Side-chain swaps in an antibody Fv modeled against a PglD N-terminal domain

Target, the PglD N-terminal domain-containing protein of Acinetobacter parvus (possibly just one domain of it): MHLQAIVAVGNNALRLQWQQTVLGLGIELTSVIHPHSMISPTAQIGLGVSVMAGCIISRKTVINDGVILNIGALLDHDVVIEQFAHLSVGVKVAGGQTIAAHSFLEVGTCILH

Starting Fv: VH: QVQLVQSGAEVKKPGSSVKVSCKASGYTSTNYVIHWVRQAPGQGLEWIGWIYNLNGQTEYNEKFKGKATITADESTNTAYMELSSLRSEDTAVYYCARNDLGGGIAYWGQGTLVTVSS VL: DIQMTQSPSTLSASVGDRVTITCRSSQSVINFFGINFLEWYQQKPGKAPKLLIYKASTLQSGVPARFSGSGSGTEFTLTISSLQPDDFATYYCFQLYWLPFTFGQGTKVEVK

The site consisted mostly of target loops, around Gln44 to Leu47, Val62 to Asp65, Glu82 to Phe84 and Gln97 to Ile111, plus a helical face bearing Leu16, Gln20 and Leu23. All structures here were computed, so every effect on binding is a prediction rather than a measurement.

Antibody residues are marked HC (heavy chain) or LC (light chain) and numbered sequentially along each chain; unmarked residues are the target's. Each variant was compared with the parent, the best design up to that point.

The first variant combined HC p.Leu54Phe and LC p.Tyr97Val. HC Leu54 had rested on Ile111. LC Tyr97 had hydrogen-bonded to Asp65, lain against Gln83 and Phe84, and bonded through its backbone to His102. With these swaps applied, predicted contact with the target weakened sharply. No reliable pose emerged. Valine offers neither tyrosine's ring nor its hydroxyl, a plausible cause, although the bulkier phenylalanine may have contributed.

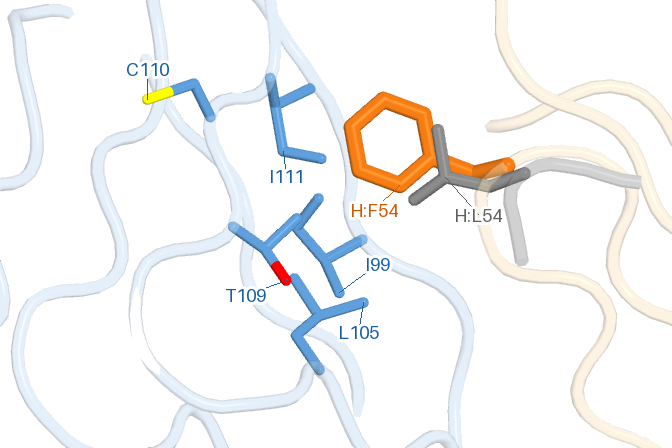
HC p.Leu54Phe overlaid on the parent's pose near Ile111, with the old side chain gray, the new one orange and target residues blue. Throughout, dashed lines are the polar contacts of just the one model drawn; a bond that most other predictions lack is treated as absent in the text.

Next came HC p.Tyr52Met with LC p.Phe37Gly. HC Tyr52 had bonded to the Ala100 backbone and packed against Ala100 and Ser103, while LC Phe37 had leaned on Gln83. When the pair was modeled, the complex was destabilized. The methionine kept only Ser103 and the glycine made no lasting contact. A new backbone bond from LC Tyr97 to Gln83 apparently could not offset losing both rings.

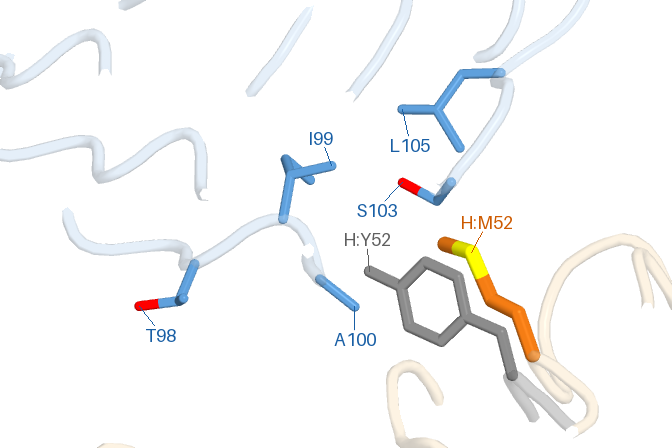
HC p.Tyr52Met beside Ala100 and Ser103.

LC p.Phe32Leu and LC p.Phe33Asp altered neighbors in CDR-L1. LC Phe32 had covered Gly46 and Leu47, its backbone bonding to Asp65, and LC Phe33 had spanned Gln44 to Gly46, Val62 and Asn64. Their effect on the target: probable severe impairment. The Fv could not be placed with confidence. Removing both aromatics, while adding a negative charge near Asp65, may have left this patch poorly covered.

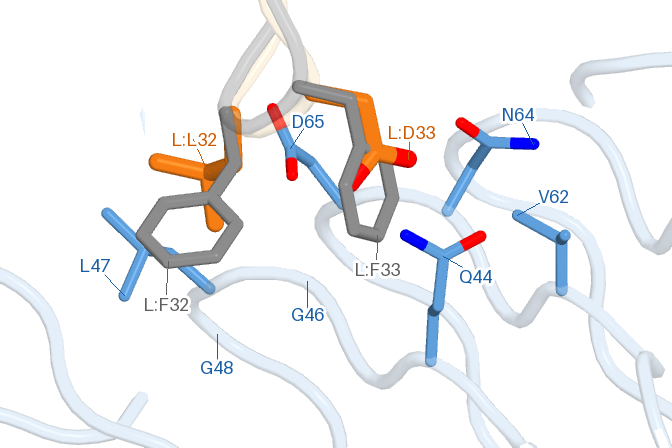
LC p.Phe32Leu and LC p.Phe33Asp overlaid on the parent's pose near Gly46, Leu47, Val62 and Asp65.

HC p.Tyr52Arg was paired with HC p.Leu101Gly, replacing the tyrosine on Ala100 and Ser103 and a leucine that had lain along Thr98, Ile99 and Ala100. With both applied, binding was expected to weaken greatly. The pose was uncertain. Arginine brings charge to a largely uncharged surface and glycine loosens a loop, so either could have been responsible.

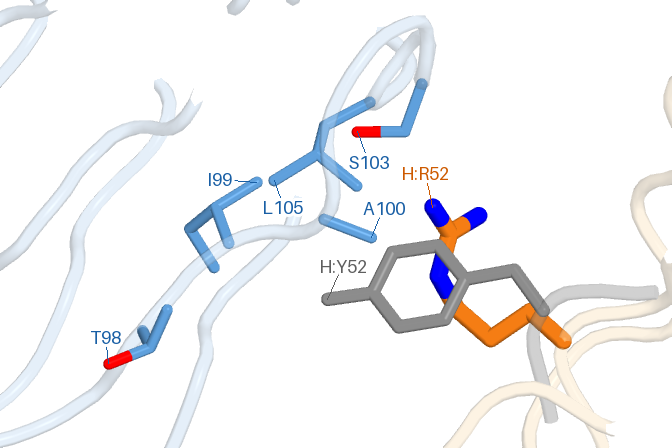
HC p.Tyr52Arg overlaid on the parent's pose near Ala100 and Ser103.

HC p.Leu101Pro and LC p.Phe37Tyr changed that same leucine and the ring against Gln83. When they were modeled, the complex was stabilized. The proline held Thr98 and Ala100 but released Ile99, the new tyrosine hydrogen-bonded to Glu82, and LC Tyr97 gained a backbone bond to Gln83. A hydroxyl suits a carboxylate partner, and proline may have stiffened CDR-H3, though their shares could not be separated. This variant became the parent.

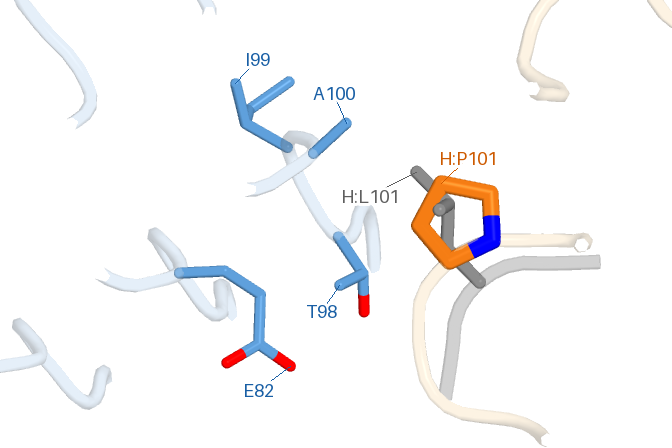
HC p.Leu101Pro beside Thr98, Ile99 and Ala100.

LC p.Tyr37Leu and LC p.Tyr97Asn replaced the tyrosine bonded to Glu82 and the one set against Asp65, Gln83 and Phe84. The pair on the target: probable heavy impairment. Modeling gave no dependable arrangement. Leucine cannot hydrogen-bond through its side chain, and asparagine was presumably too short to stand in for tyrosine.

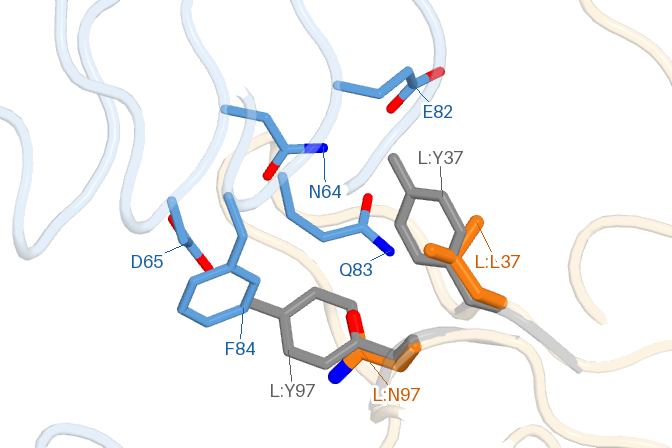
LC p.Tyr37Leu and LC p.Tyr97Asn overlaid on the parent's pose near Asp65, Glu82, Gln83 and Phe84.

LC p.Tyr97Ser changed only the tyrosine at Asp65, Gln83 and Phe84. When it was applied, predicted binding fell steeply. The Fv adopted a different pose, in which the serine merely grazed Thr21. A hydroxyl alone was evidently insufficient: the ring probably both filled the space and carried the hydroxyl out to Asp65.

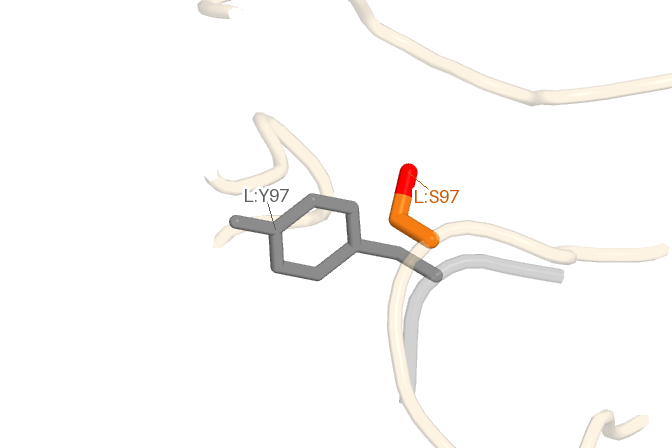
LC p.Tyr97Ser, with the old binder overlaid on the new pose and no target residue near enough to draw.

HC p.Pro101Met exchanged the proline resting on Thr98 and Ala100. When it was modeled, the complex was essentially unaffected. The methionine touched only Thr98, suggesting that this position tolerated nonpolar side chains of different shapes. The parent kept its proline.

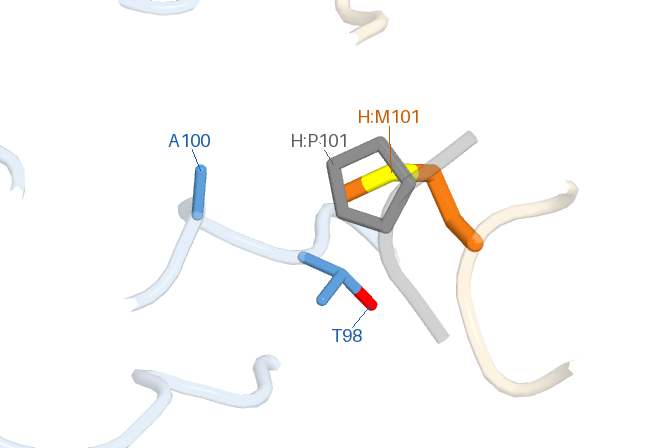
HC p.Pro101Met beside Thr98 and Ala100.

HC p.Asn55Gly came with LC p.Leu99Ile. The asparagine had bonded to the Phe104 backbone, and the leucine had touched Leu16 and His102. These swaps on the target: probable impairment. The glycine lost steady contact and the isoleucine retained only His102. Bonds from HC Gln57 to the His102 backbone and from LC Tyr97 to Gln83 also vanished. Losing the amide and moving the branch point of the aliphatic side chain may each have loosened the fit.

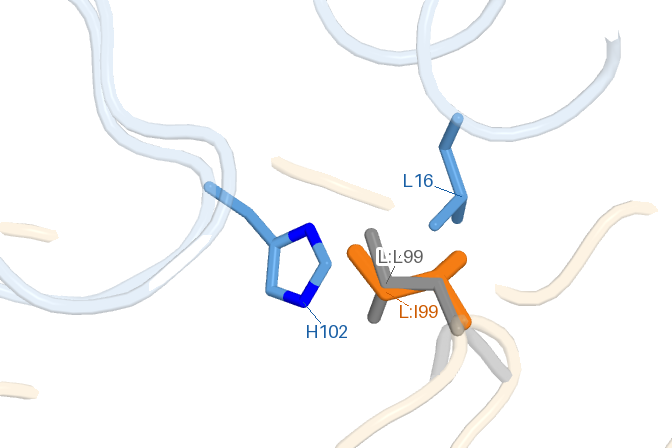
LC p.Leu99Ile beside Leu16 and His102.

HC p.Tyr52Ile was a lone swap of the tyrosine on Ala100 and Ser103. With it in place, contact with the target was expected to weaken. Isoleucine kept Ser103 but could not supply the bond to Ala100. Although HC Trp50 picked up Ala101, HC Pro101 left Ala100, and LC Tyr97 lost Phe84 and its bond to His102. The tyrosine therefore seemed to help seat both chains.

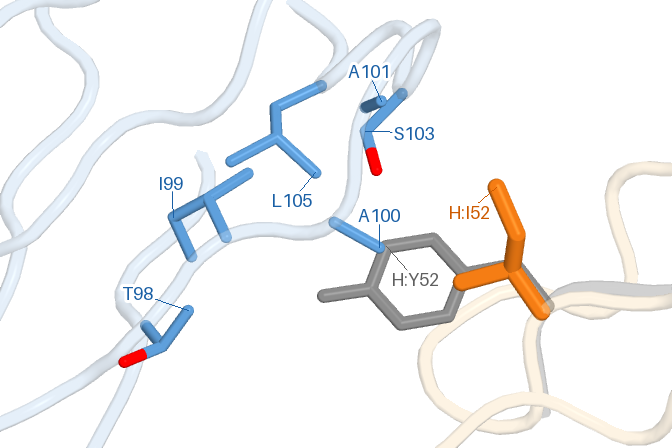
HC p.Tyr52Ile beside Ala100, Ala101 and Ser103.

HC p.Leu54Arg and HC p.Asn55Asp altered the CDR-H2 residues touching Ile111 and the Phe104 backbone. When they were modeled, the complex was strongly destabilized. No trustworthy pose remained to show the cause, but a charged arginine would be an awkward partner for the nonpolar Ile111.

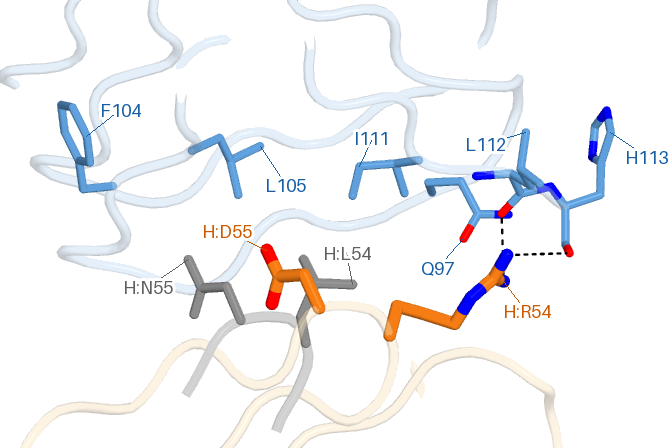
HC p.Leu54Arg and HC p.Asn55Asp near Phe104, Leu105 and Ile111.

LC p.Phe33Asn and LC p.Phe101Tyr replaced the ring spanning Gln44 to Gly46, Val62 and Asn64, and another lying against His102. The pair on the target: probable improvement. The asparagine hydrogen-bonded to Gln44, while neighboring LC Phe32 spread onto Gln44, Ile45 and Val62. The tyrosine stayed against His102, and HC Pro101 slipped off Ala100. One ring apparently could cover the CDR-L1 patch with a neutral amide beside it, though neither swap was tested alone. Both were carried forward.

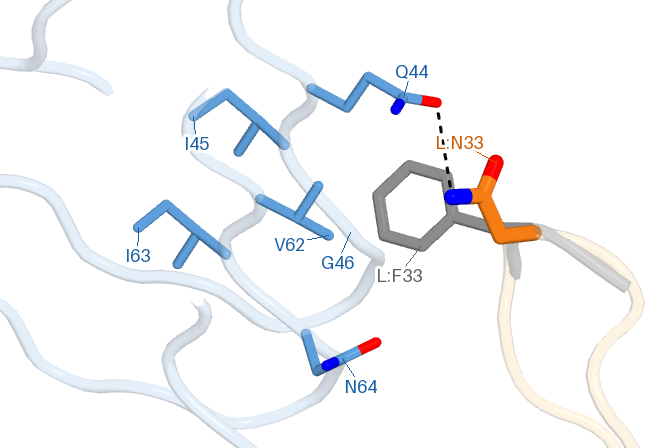
LC p.Phe33Asn beside Gln44, Ile45, Val62 and Asn64.

HC p.Gly103Asp changed a CDR-H3 glycine that had no persistent contact with the target. When it was applied, predicted binding strengthened. The aspartate made no persistent contact either, but HC Pro101 regained Ala100. The contacts explained little; restricting a flexible loop was one possibility. This variant became the parent.

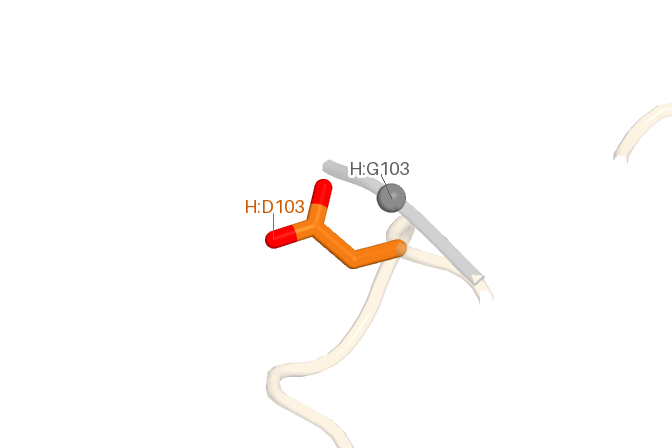
HC p.Gly103Asp, with no target residue near enough to draw.

LC p.Ile30Phe enlarged a residue that had only brushed Asp65. When it was modeled, the complex was about as stable as before. The phenylalanine likewise just skimmed Asp65, so its extra surface probably found nothing to cover. The parent was retained.

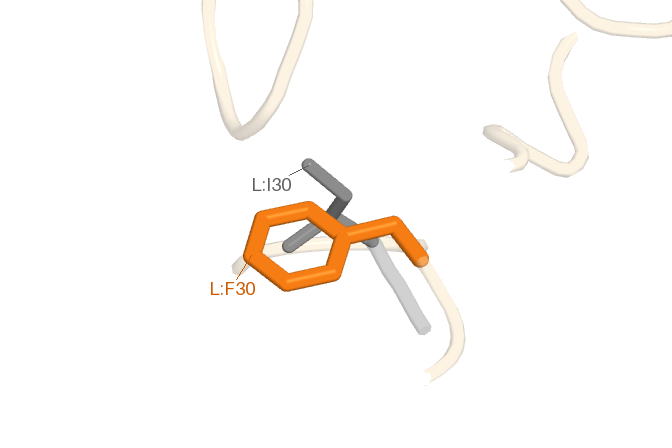
LC p.Ile30Phe, with no target residue within drawing range.

HC p.Asn55Asp returned alongside LC p.Asn31Ser. These asparagines had bonded to the Phe104 backbone and to Asn64, respectively. The combination on the target: probable impairment. The aspartate kept the bond and packed against Ser103 and Phe104, and HC Trp50 reached Ala101. However, HC Gln57 lost Ser103 and its bonds to the His102 and Phe104 backbone, and the serine hardly reached Asn64 or Asp65. The lost hydrogen bonds likely outweighed the added packing. Because a pose survived here, HC Arg54 looked the likelier source of the earlier collapse with HC Asp55.

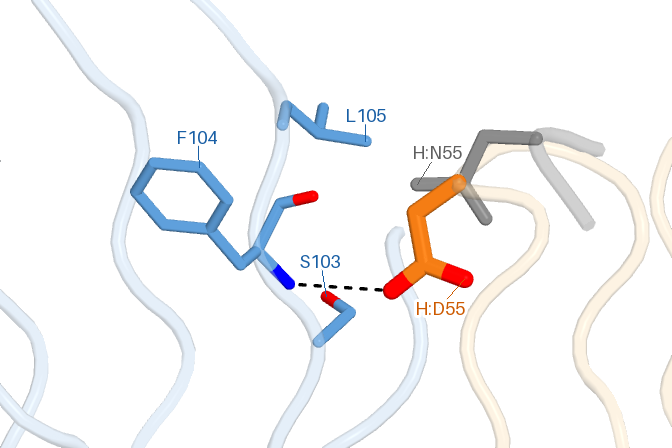
HC p.Asn55Asp beside Ser103, Phe104 and Leu105.

HC p.Tyr52Gly and HC p.Gln57Asp replaced the tyrosine at Ala100 and a glutamine that had bonded to the His102 and Phe104 backbone while lying on Ser103 and Phe104. With both applied, binding was expected to weaken drastically. The glycine held nothing, the aspartate kept only Phe104, and LC Phe32 shifted from Leu47 to Ile63. Glycine presumably left a gap, and aspartate, shorter than glutamine and normally unable to donate a side-chain hydrogen bond, could not bridge the same backbone.

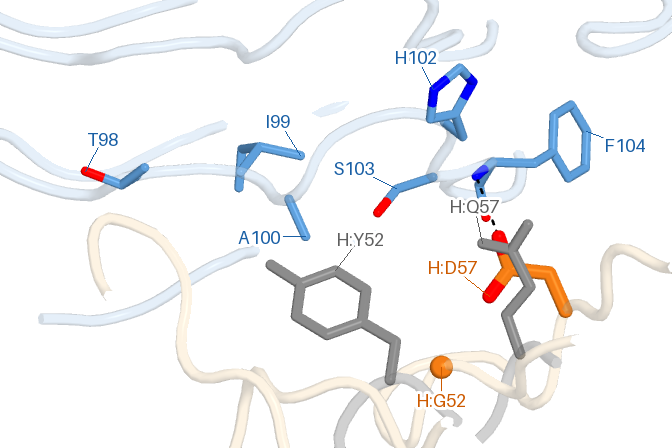
HC p.Tyr52Gly and HC p.Gln57Asp along Ala100, His102, Ser103 and Phe104.

HC p.Leu54Met and LC p.Tyr97Ile changed the leucine on Ile111 and the tyrosine at Asp65, Gln83 and Phe84. When they were modeled, the complex was destabilized. Methionine still met Ile111. Isoleucine preserved Gln83 and the backbone bond to His102 but lost Asp65 and Phe84, and LC Gln27 stopped packing on Gln20. The missing tyrosine was the likelier cause, in line with every other replacement there. The parent stood.

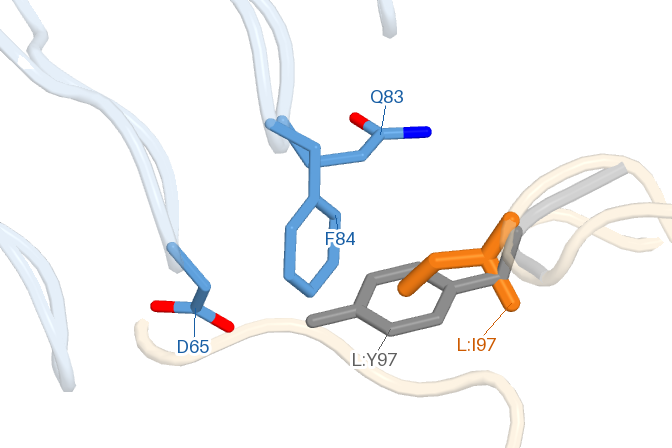
LC p.Tyr97Ile beside Asp65, Gln83 and Phe84.

The best design overall carried HC p.Leu101Pro, HC p.Gly103Asp, LC p.Phe33Asn, LC p.Phe37Tyr and LC p.Phe101Tyr. It was predicted to bind far better than the starting Fv, with a confidently modeled interface.

Final Fv: VH: QVQLVQSGAEVKKPGSSVKVSCKASGYTSTNYVIHWVRQAPGQGLEWIGWIYNLNGQTEYNEKFKGKATITADESTNTAYMELSSLRSEDTAVYYCARNDPGDGIAYWGQGTLVTVSS VL: DIQMTQSPSTLSASVGDRVTITCRSSQSVINFNGINYLEWYQQKPGKAPKLLIYKASTLQSGVPARFSGSGSGTEFTLTISSLQPDDFATYYCFQLYWLPYTFGQGTKVEVK

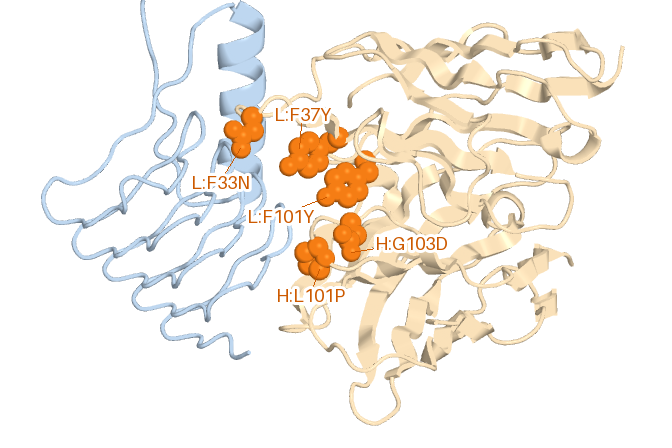
The final complex, with the target pale blue, the binder pale orange and side chains differing from the start as orange spheres.

Against this target, the predictions favored tyrosine at LC 97, facing Asp65, Gln83 and Phe84, and at HC 52, facing Ala100 and Ser103. Each combined a packing ring with a hydrogen bond, and each was worse when replaced alone. Evidence from paired swaps also favored neutral amides at HC 55 and HC 57 along the His102 to Phe104 backbone, and at LC 31 by Asn64, with leucines at HC 54 for Ile111 and LC 99 for Leu16 and His102. LC Trp98 on the helical face and HC Trp50 on His102 made contact but were never varied.

The predicted gains came with a tyrosine at LC 37 reaching Glu82, an asparagine at LC 33 meeting Gln44 beside the ring of LC Phe32, and a tyrosine at LC 101. CDR-H3 accepted proline or methionine at HC 101 and did better with aspartate than glycine at HC 103. The predictions argued against shrinking the anchoring tyrosines, turning contact residues into glycine, or putting charge in CDR-H2, although glycine and charge at those contacts were only tested alongside other swaps.